A phenylalanine in a loop marks this site on a DUF3887 domain-containing protein from Prevotellaceae. Beside it runs a helix bearing isoleucine, valine and arginine, and a three-helix minibinder of 65 residues lies across both features. All structures and binding changes described here come from computational prediction, and none has been measured.

Target sequence: MIELKHKKYIIGIVLFSALFMGCGQDHQARSLIKDFVKSDMSIEDFDILQWSDIQSAHFVSDSIIQVMRQRAVECRQVKPSTKYHQRTDDLKFIHVKYVTHKDTVKQTFYLDDAMTGIVSFKTD

Starting binder: MISREELQTLLEIADTFLDFDERGDAKKFPWAEVSELFKSALKKHPKSPLLKKLYKDFEKAKKKQ

Co-folded model of the target and the binder:
């Protein structure tokens, strides 16, 4: 009874801490994305409809990141001078769905594992 | 600076990798089909630095499978 009850509380504390840390990363990623959409994509007014969970990217090489960055300029989503954060080995991504005046937009954003900045993005 | 035609070719290949990450099923990556896309793309744009880099990254990934 005592051993099982003690392990139960310890497991609960660890799970709660992990959830709290996950909520912190979600907040950082979402904040970075909203700032990027407003500043770098020049979209002043938008309403978030949905976020995905943060996921790890496994097939995104550095050259694919460069292709995404060039597409964003070609599609006039950002300026050629737009600054991106350097990737980490553990590249993360999150989906966002938001509405502007004209359209519902679905995009995927790629971030470093510490949630310091935007590495690249694409429109879905 | 690359041409719109070259970028479209690069995107066709890159989108295969990006779509697969979203599915999360690395076991079923279409290595042979992507190899054929690279073969065709390199004939069209043999001097493209970004395409060469993308191909080099692909070959490294294929070797590790």
């Amino acid at each position: 009874m005592i051993e099982l009850k003690h392990k139960k509380y310890i497991i609960g504390i660890v799970l709660f801490s992990a959830l709290f840390m996950g909520c912190g990363q979600d907040h950082q990623a979402r904040s970075l994305i909203k700032d990027f959409v407003k500043s770098d994509m020049s979209i002043e007014d938008f309403d978030i409809l949905q976020w995905s969970d943060i996921q790890s990217a496994h097939f995104v090489s550095d050259s694919i990141i460069q292709v995404m960055r060039q597409r964003a300029v070609e599609c006039r989503q950002v300026k050629p001078s737009t600054k991106y954060h350097q990737r980490t080995d553990d590249l993360k991504f999150i989906h966002v769905k938001y509405v502007t005046h004209k359209d519902t937009v679905k995009q995927t954003f790629y971030l470093d594992d510490a949630m310091t900045g935007i590495v690249s993005f694409k429109t879905d | 600076m690359i041409s719109r035609e070259e970028l479209q070719t690069l995107l066709e290949i890159a989108d295969t990798f990006l779509d697969f990450d979203e599915r999360g099923d690395a076991k079923k990556f279409p290595w042979a089909e992507v190899s054929e896309l690279f073969k065709s793309a390199l004939k069209k744009h043999p001097k493209s630095p970004l395409l060469k880099k993308l191909y080099k990254d692909f070959e490294k990934a294929k070797k590790k499978q």

The binder's first helix follows the target's helix from Glu74 past Arg71, Val67 and Ile64 to the loop carrying Phe59. Its third helix lies against the target's Ser61, Ser63 and Gln66. Each candidate alters the template, meaning the best binder so far, and is compared with it.

When Ala61Tyr is applied, contact with the target should persist about unchanged. The alanine, in the third helix, makes no consistent contact. Tyrosine reaches the target's Phe59, but the binder's Trp31 leaves that ring, so one aromatic contact may simply replace another. The template stays.

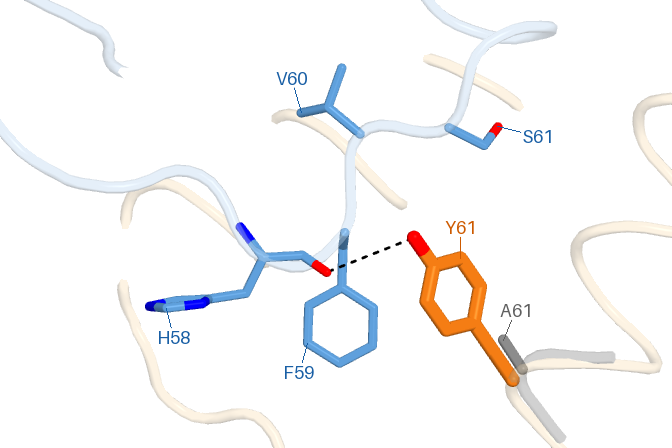
Ala61Tyr beside the target's Phe59 and Ser61, with the old side chain gray, the new one orange and target residues blue, as in all close-ups. In every panel, a dashed line is a polar contact in that particular model; the text counts only contacts that most of the models share.

Leu50Ile is predicted to be highly unfavorable for binding. This third-helix leucine rests against the target's Ser63, Gln66 and Val67, whereas isoleucine retains only Gln66. The binder's Ala14, Trp31 and Lys53 also lose contacts. Isoleucine branches close to the backbone, which may disturb the seating of the helices. The change is discarded.

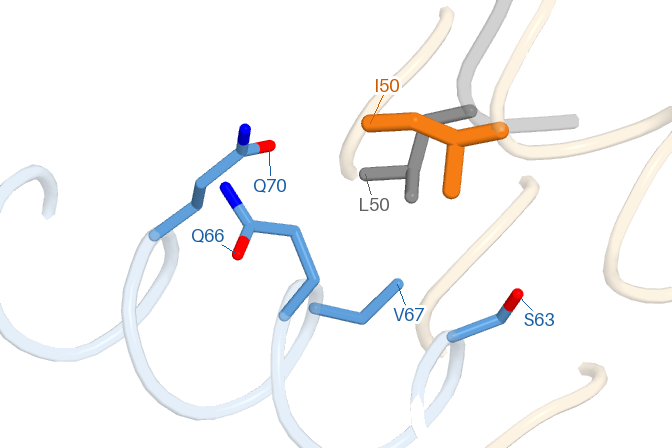
Leu50Ile with the target's Ser63, Gln66 and Val67.

As a result of Arg4Pro + Phe17Gln + Asp21Glu, much predicted affinity is lost. All lie in the first helix. Proline gives up a salt bridge to the target's Glu74, and glutamine keeps Ile64 but loses Phe59. The longer glutamate still hydrogen-bonds to the target's backbone at His58 and Phe59, though no longer at Val60. The blame cannot be apportioned, and none is kept.

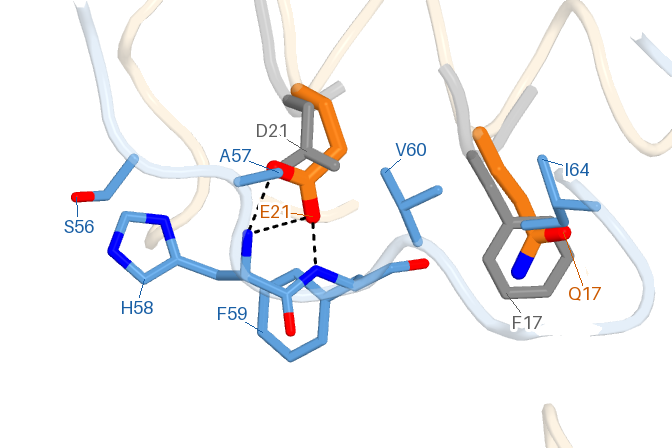
Asp21Glu and Phe17Gln with the target's His58, Phe59, Val60 and Ile64.

With Leu11Glu, modelled binding improves. The first-helix leucine touches the target's Val67 and Arg71, and glutamate touches only Arg71. A side chain less hydrophobic than leucine may suit this charged neighbor, but no salt bridge appears here and the contacts do not explain the gain. This candidate becomes the template.

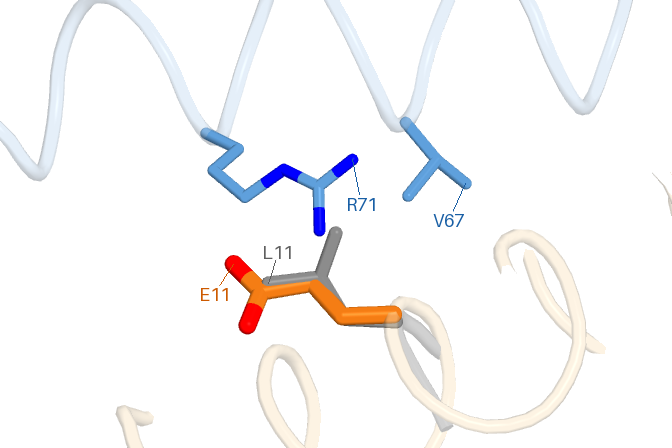
Leu11Glu with the target's Val67 and Arg71.

When Ala61Tyr is applied to this new template, predicted binding should stay much the same. Unlike alanine, tyrosine meets the target's Phe59 and Ser61 and hydrogen-bonds to the backbone of Val60 and Ser61. The binder's Phe29, which touches Phe59 in this template, loses that contact, perhaps offsetting the additions. Alanine remains.

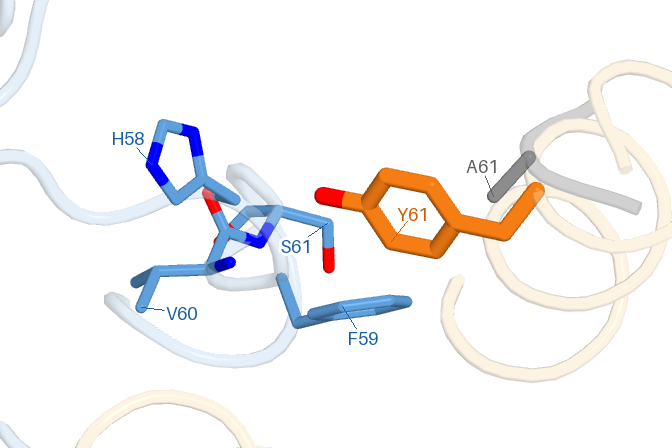
Ala61Tyr with the target's Phe59, Val60 and Ser61.

Ala26Pro is computed to be neutral for binding. In this template the alanine, in the loop after the first helix, has no stable partner. Proline lays its ring against the target's Phe59, and the binder's Glu22 picks up Phe93. These additions apparently matter little, and the change is set aside.

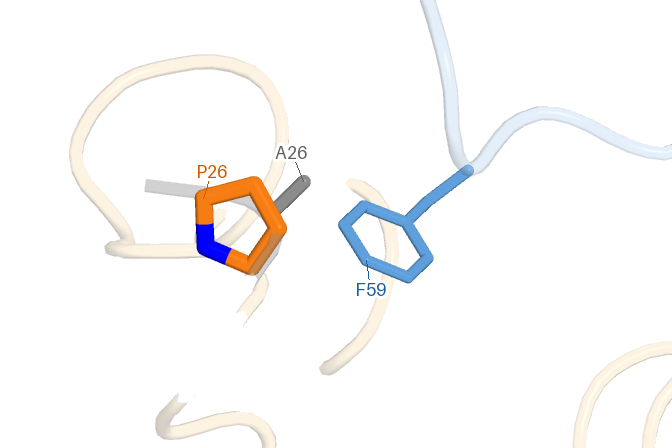
Ala26Pro beside the target's Phe59.

As a result of Phe20Asn, predicted affinity is lost. Both side chains touch the target's Phe59 from the first helix, so the contacts alone give no explanation. A small polar amide may cover the ring less well, or support the binder's own fold less well. Phenylalanine stays.

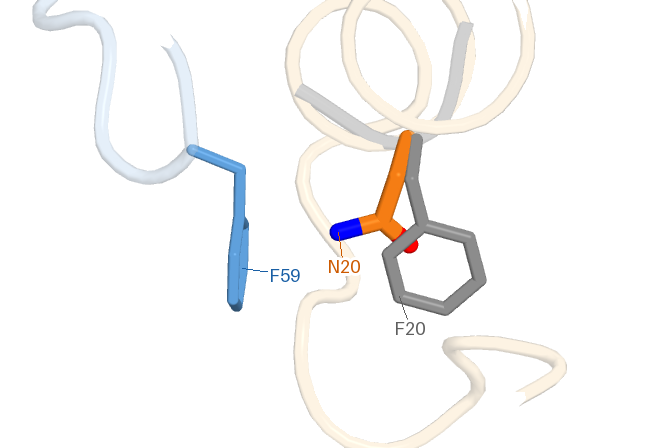
Phe20Asn beside the target's Phe59.

In the case of Leu7Phe, modelled binding holds. Early in the first helix, leucine touches the target's Gln70 and Glu74, while the larger ring spans Val67, Gln70 and Arg71. The binder's Glu11 gains a salt bridge to Arg71, but its Arg4 loses the one to Glu74 and its Leu10 leaves Val67. The exchange seems even, and the template stands.

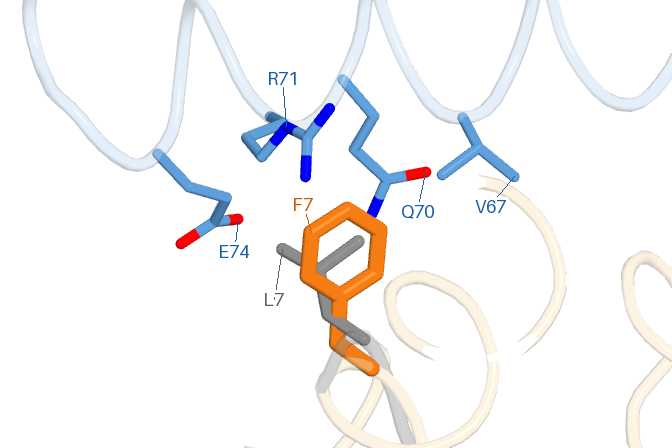
Leu7Phe with the target's Val67, Gln70, Arg71 and Glu74.

When Met1Asn + Glu11Val + Lys53Glu is applied, contact with the target should hold roughly steady. Neither terminal residue engages the target, and valine touches its Arg71 as glutamate does. In the third helix, Glu53 only grazes the target's Ser63, where lysine rested. The result suggests that position 11 needs no negative charge. None is adopted.

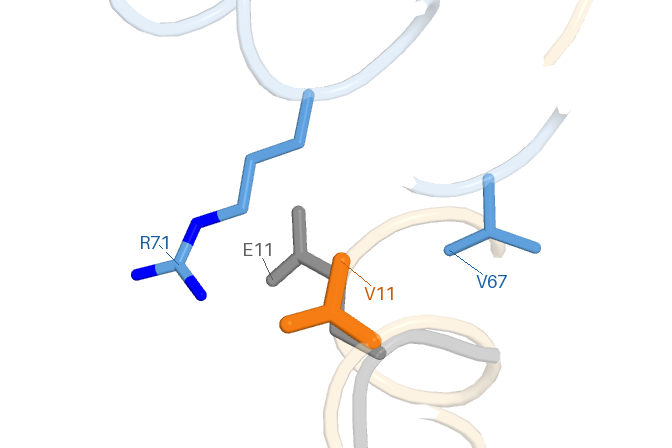
Glu11Val with the target's Val67 and Arg71.

Phe29Leu + Leu54Ile + Asp57Lys is predicted to be very unfavorable for binding. In the template, loop residue Phe29 touches the target's Phe59, and third-helix Leu54 covers Ser63 and Ile64. Nearby, the binder's Asp57 hydrogen-bonds to the target's Ser61 and Ser63, a role for which lysine is poorly suited. The candidate cannot be placed reliably, so its contacts and the responsible change are unknown. It is dropped.

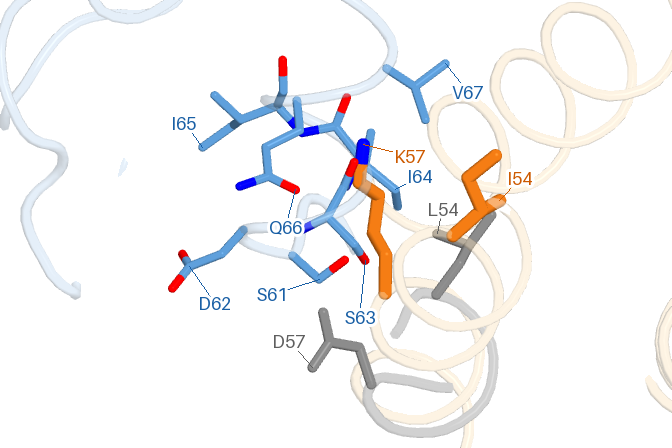
Asp57Lys and Leu54Ile, overlaid on the template's pose, with the target's Ser61, Ser63 and Ile64.

As a result of Leu7Phe + Phe17Ile + Ala61Tyr, predicted affinity is gained. Phe7 again spans the target's Val67, Gln70 and Arg71, and the salt bridge from the binder's Glu11 to Arg71 returns. Ile17 keeps the phenylalanine's partners, Phe59 and Ile64. Tyr61 lies along the target's Phe59, Val60 and Ser61, hydrogen-bonding to the Val60 backbone. The binder's Arg4, Leu10 and Phe20 lose contacts.

Phe7 and Tyr61 are each neutral alone, so the gain may come from Ile17 or from the combination. All three enter the template.

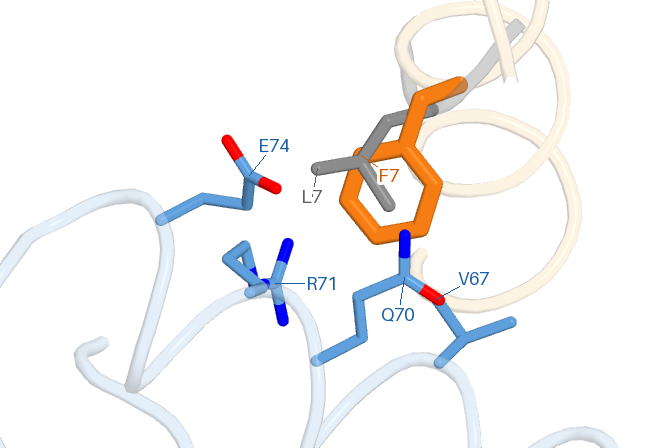
Leu7Phe with the target's Val67, Gln70, Arg71 and Glu74.

With Ala26Pro + Ser35Asn + Lys56Arg, computed binding holds. Ala26 now touches the target's Phe59, and proline extends that contact to His58. Positions 35 and 56, in the second and third helices, have no lasting target contact before or after, consistent with the small effect. The template is retained.

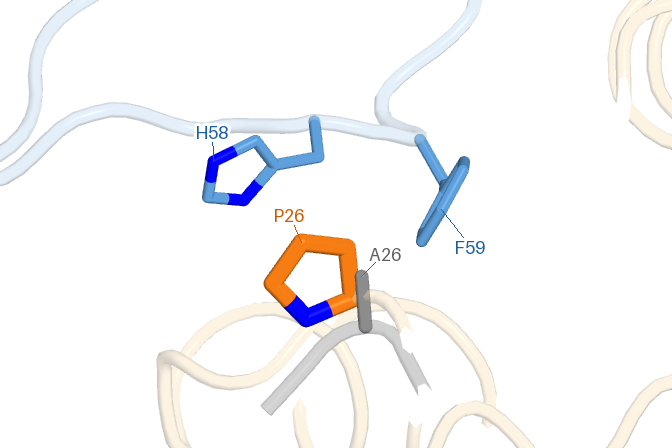
Ala26Pro with the target's His58 and Phe59.

When Glu11Gln + Asp21Thr + Phe29Tyr is applied, contact with the target should weaken sharply. Glutamine touches the target's Arg71 without a salt bridge, and Tyr29 preserves the contact with Phe59. Threonine loses Ala57 and the aspartate's hydrogen bonds to the backbone of His58 and Phe59. A carboxylate is a good acceptor for backbone amides, making its removal the likeliest cause, though it is not tested alone. The set is rejected.

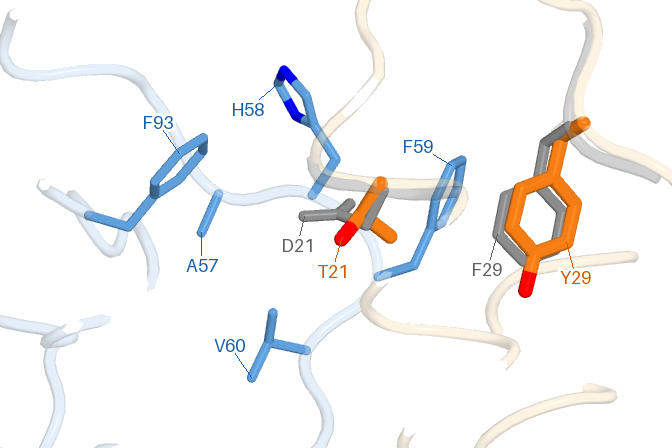
Asp21Thr and Phe29Tyr with the target's Ala57, His58 and Phe59.

Glu11Val is neutral for predicted binding. Valine stays against the target's Arg71 but cannot form the salt bridge. Meanwhile the binder's Phe7 leaves Val67 and its Gln65 reaches Phe59. The ion pair appears dispensable, so charge is a doubtful explanation for glutamate's earlier advantage. Glutamate remains.

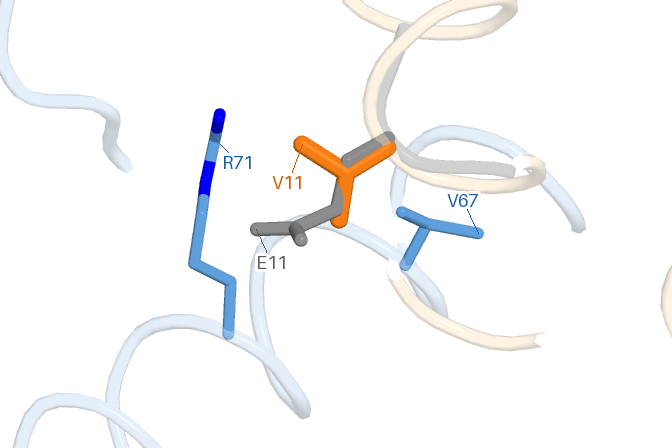
Glu11Val with the target's Val67 and Arg71.

As a result of Phe29Met + Leu50Ala + Leu54Phe, modelled affinity is neither gained nor lost. Methionine maintains the contact with the target's Phe59, and Phe54 keeps Ser63 and Ile64. Alanine abandons the target's Gln66 and Val67. The larger residue one turn away may compensate, or isoleucine's earlier cost at position 50 may reflect its shape more than lost contact. The template is unchanged.

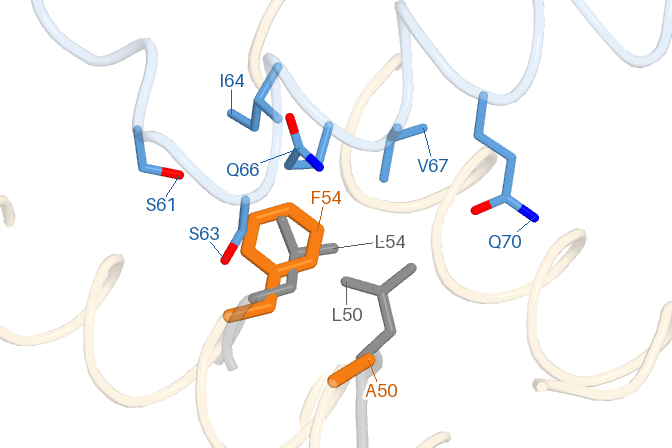
Leu54Phe and Leu50Ala with the target's Ser63, Ile64, Gln66 and Val67.

For Ile17Leu, predicted binding worsens. Isoleucine bridges the target's Phe59 and Ile64, but its isomer reaches only Ile64. The binder's Ala14, Ala26 and Tyr61 each give up a contact too. Hydrophobicity alone seems insufficient here without a shape that meets both partners. Isoleucine stays.

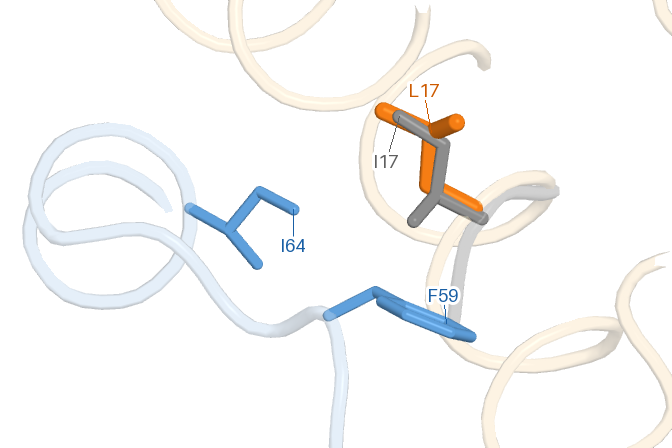
Ile17Leu with the target's Phe59 and Ile64.

When Asp21Ile + Leu50Phe + Tyr61Val is applied, contact with the target should weaken greatly. Isoleucine cannot supply the aspartate's hydrogen bonds to the target's loop, and valine lacks the tyrosine's reach and hydroxyl. Phenylalanine adds bulk where leucine meets the target's Gln66 and Val67. No dependable pose emerges, so these explanations remain conjecture, and the candidate is discarded.

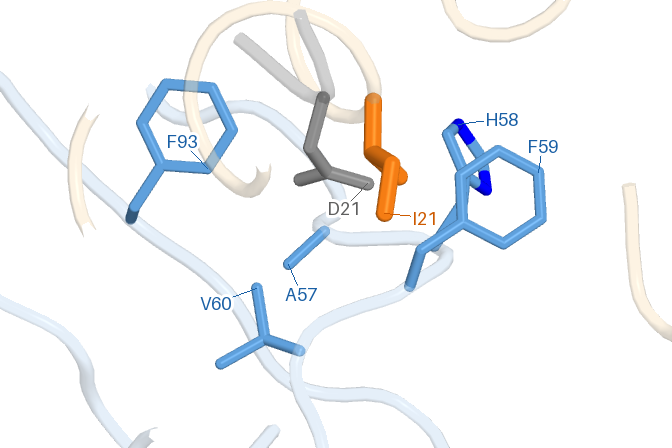
Asp21Ile, overlaid on the template's pose, with the target's Ala57, His58 and Phe59.

Glu22Ala is expected to be neutral for binding. At the end of the first helix, glutamate touches the target's Phe93 and His95 and pairs with Lys122, but also lies near the like-charged Asp124. Alanine keeps only Phe93. Attraction and repulsion are removed together and may cancel. The change is not kept.

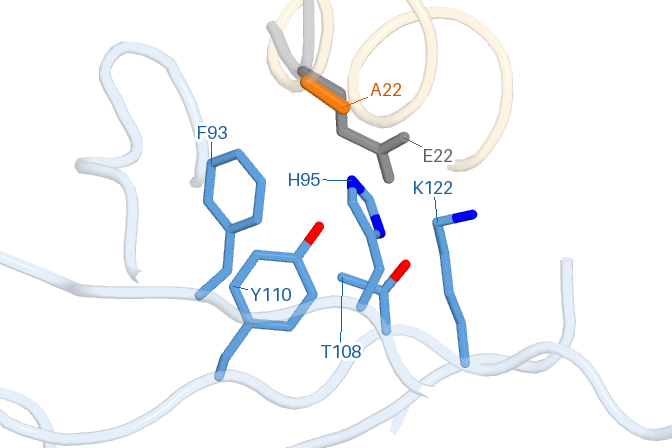
Glu22Ala with the target's Phe93, His95 and Lys122.

As a result of Glu22Asn, predicted affinity is essentially unaltered. The neutral amide keeps the target's His95 and hydrogen-bonds to Tyr110, while giving up Phe93 and both charge interactions. As with alanine, the binder's Asp21 loses its packing against His58. This position appears permissive, and the template stands.

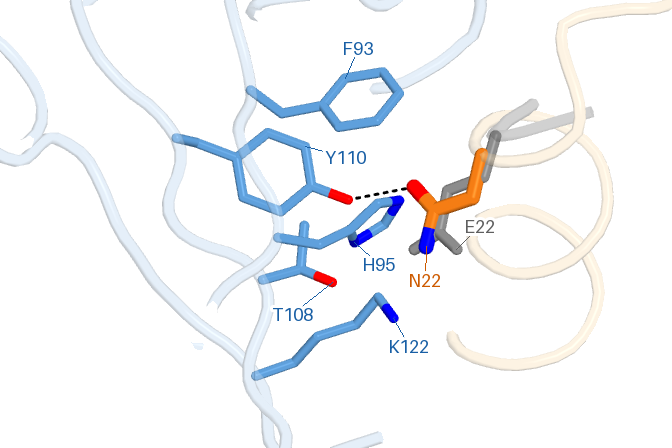
Glu22Asn with the target's His95, Tyr110 and Lys122.

The best design overall carries Leu7Phe + Leu11Glu + Phe17Ile + Ala61Tyr. Its interface is modelled with confidence, and it is predicted to bind far better than the starting binder.

Final binder: MISREEFQTLEEIADTILDFDERGDAKKFPWAEVSELFKSALKKHPKSPLLKKLYKDFEKYKKKQ

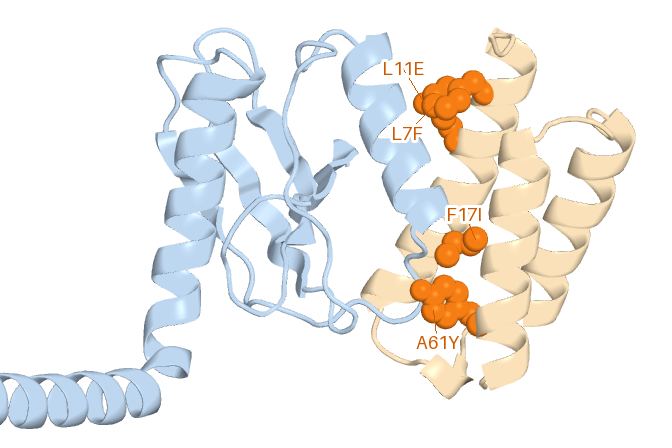
The final complex, with the target pale blue, the binder pale orange and the side chains that differ from the start as orange spheres.

The predictions favor a binder that surrounds the target's Phe59 with nonpolar side chains and hydrogen-bonds to the loop around it. Binder position 17 should bridge Phe59 and Ile64, as isoleucine does, and position 20 prefers phenylalanine to asparagine. Tyr61 is favored only in company with Phe7 and Ile17. Asp21 and Asp57 are best preserved for their hydrogen bonds: every candidate replacing either fares far worse, although always alongside other changes.

Along the target's helix, the favored design places Phe7, Ala14, Leu18, Leu50 and Leu54 over the stretch from Ser63 to Arg71 and pairs Asp15 with Arg71, though positions 14, 15 and 18 are untested. Position 11 accepts glutamate or valine, and positions 22 and 26 allow some latitude. The predictions advise against leucine at 17, isoleucine at 50, and assuming that an extra contact or salt bridge brings stronger binding.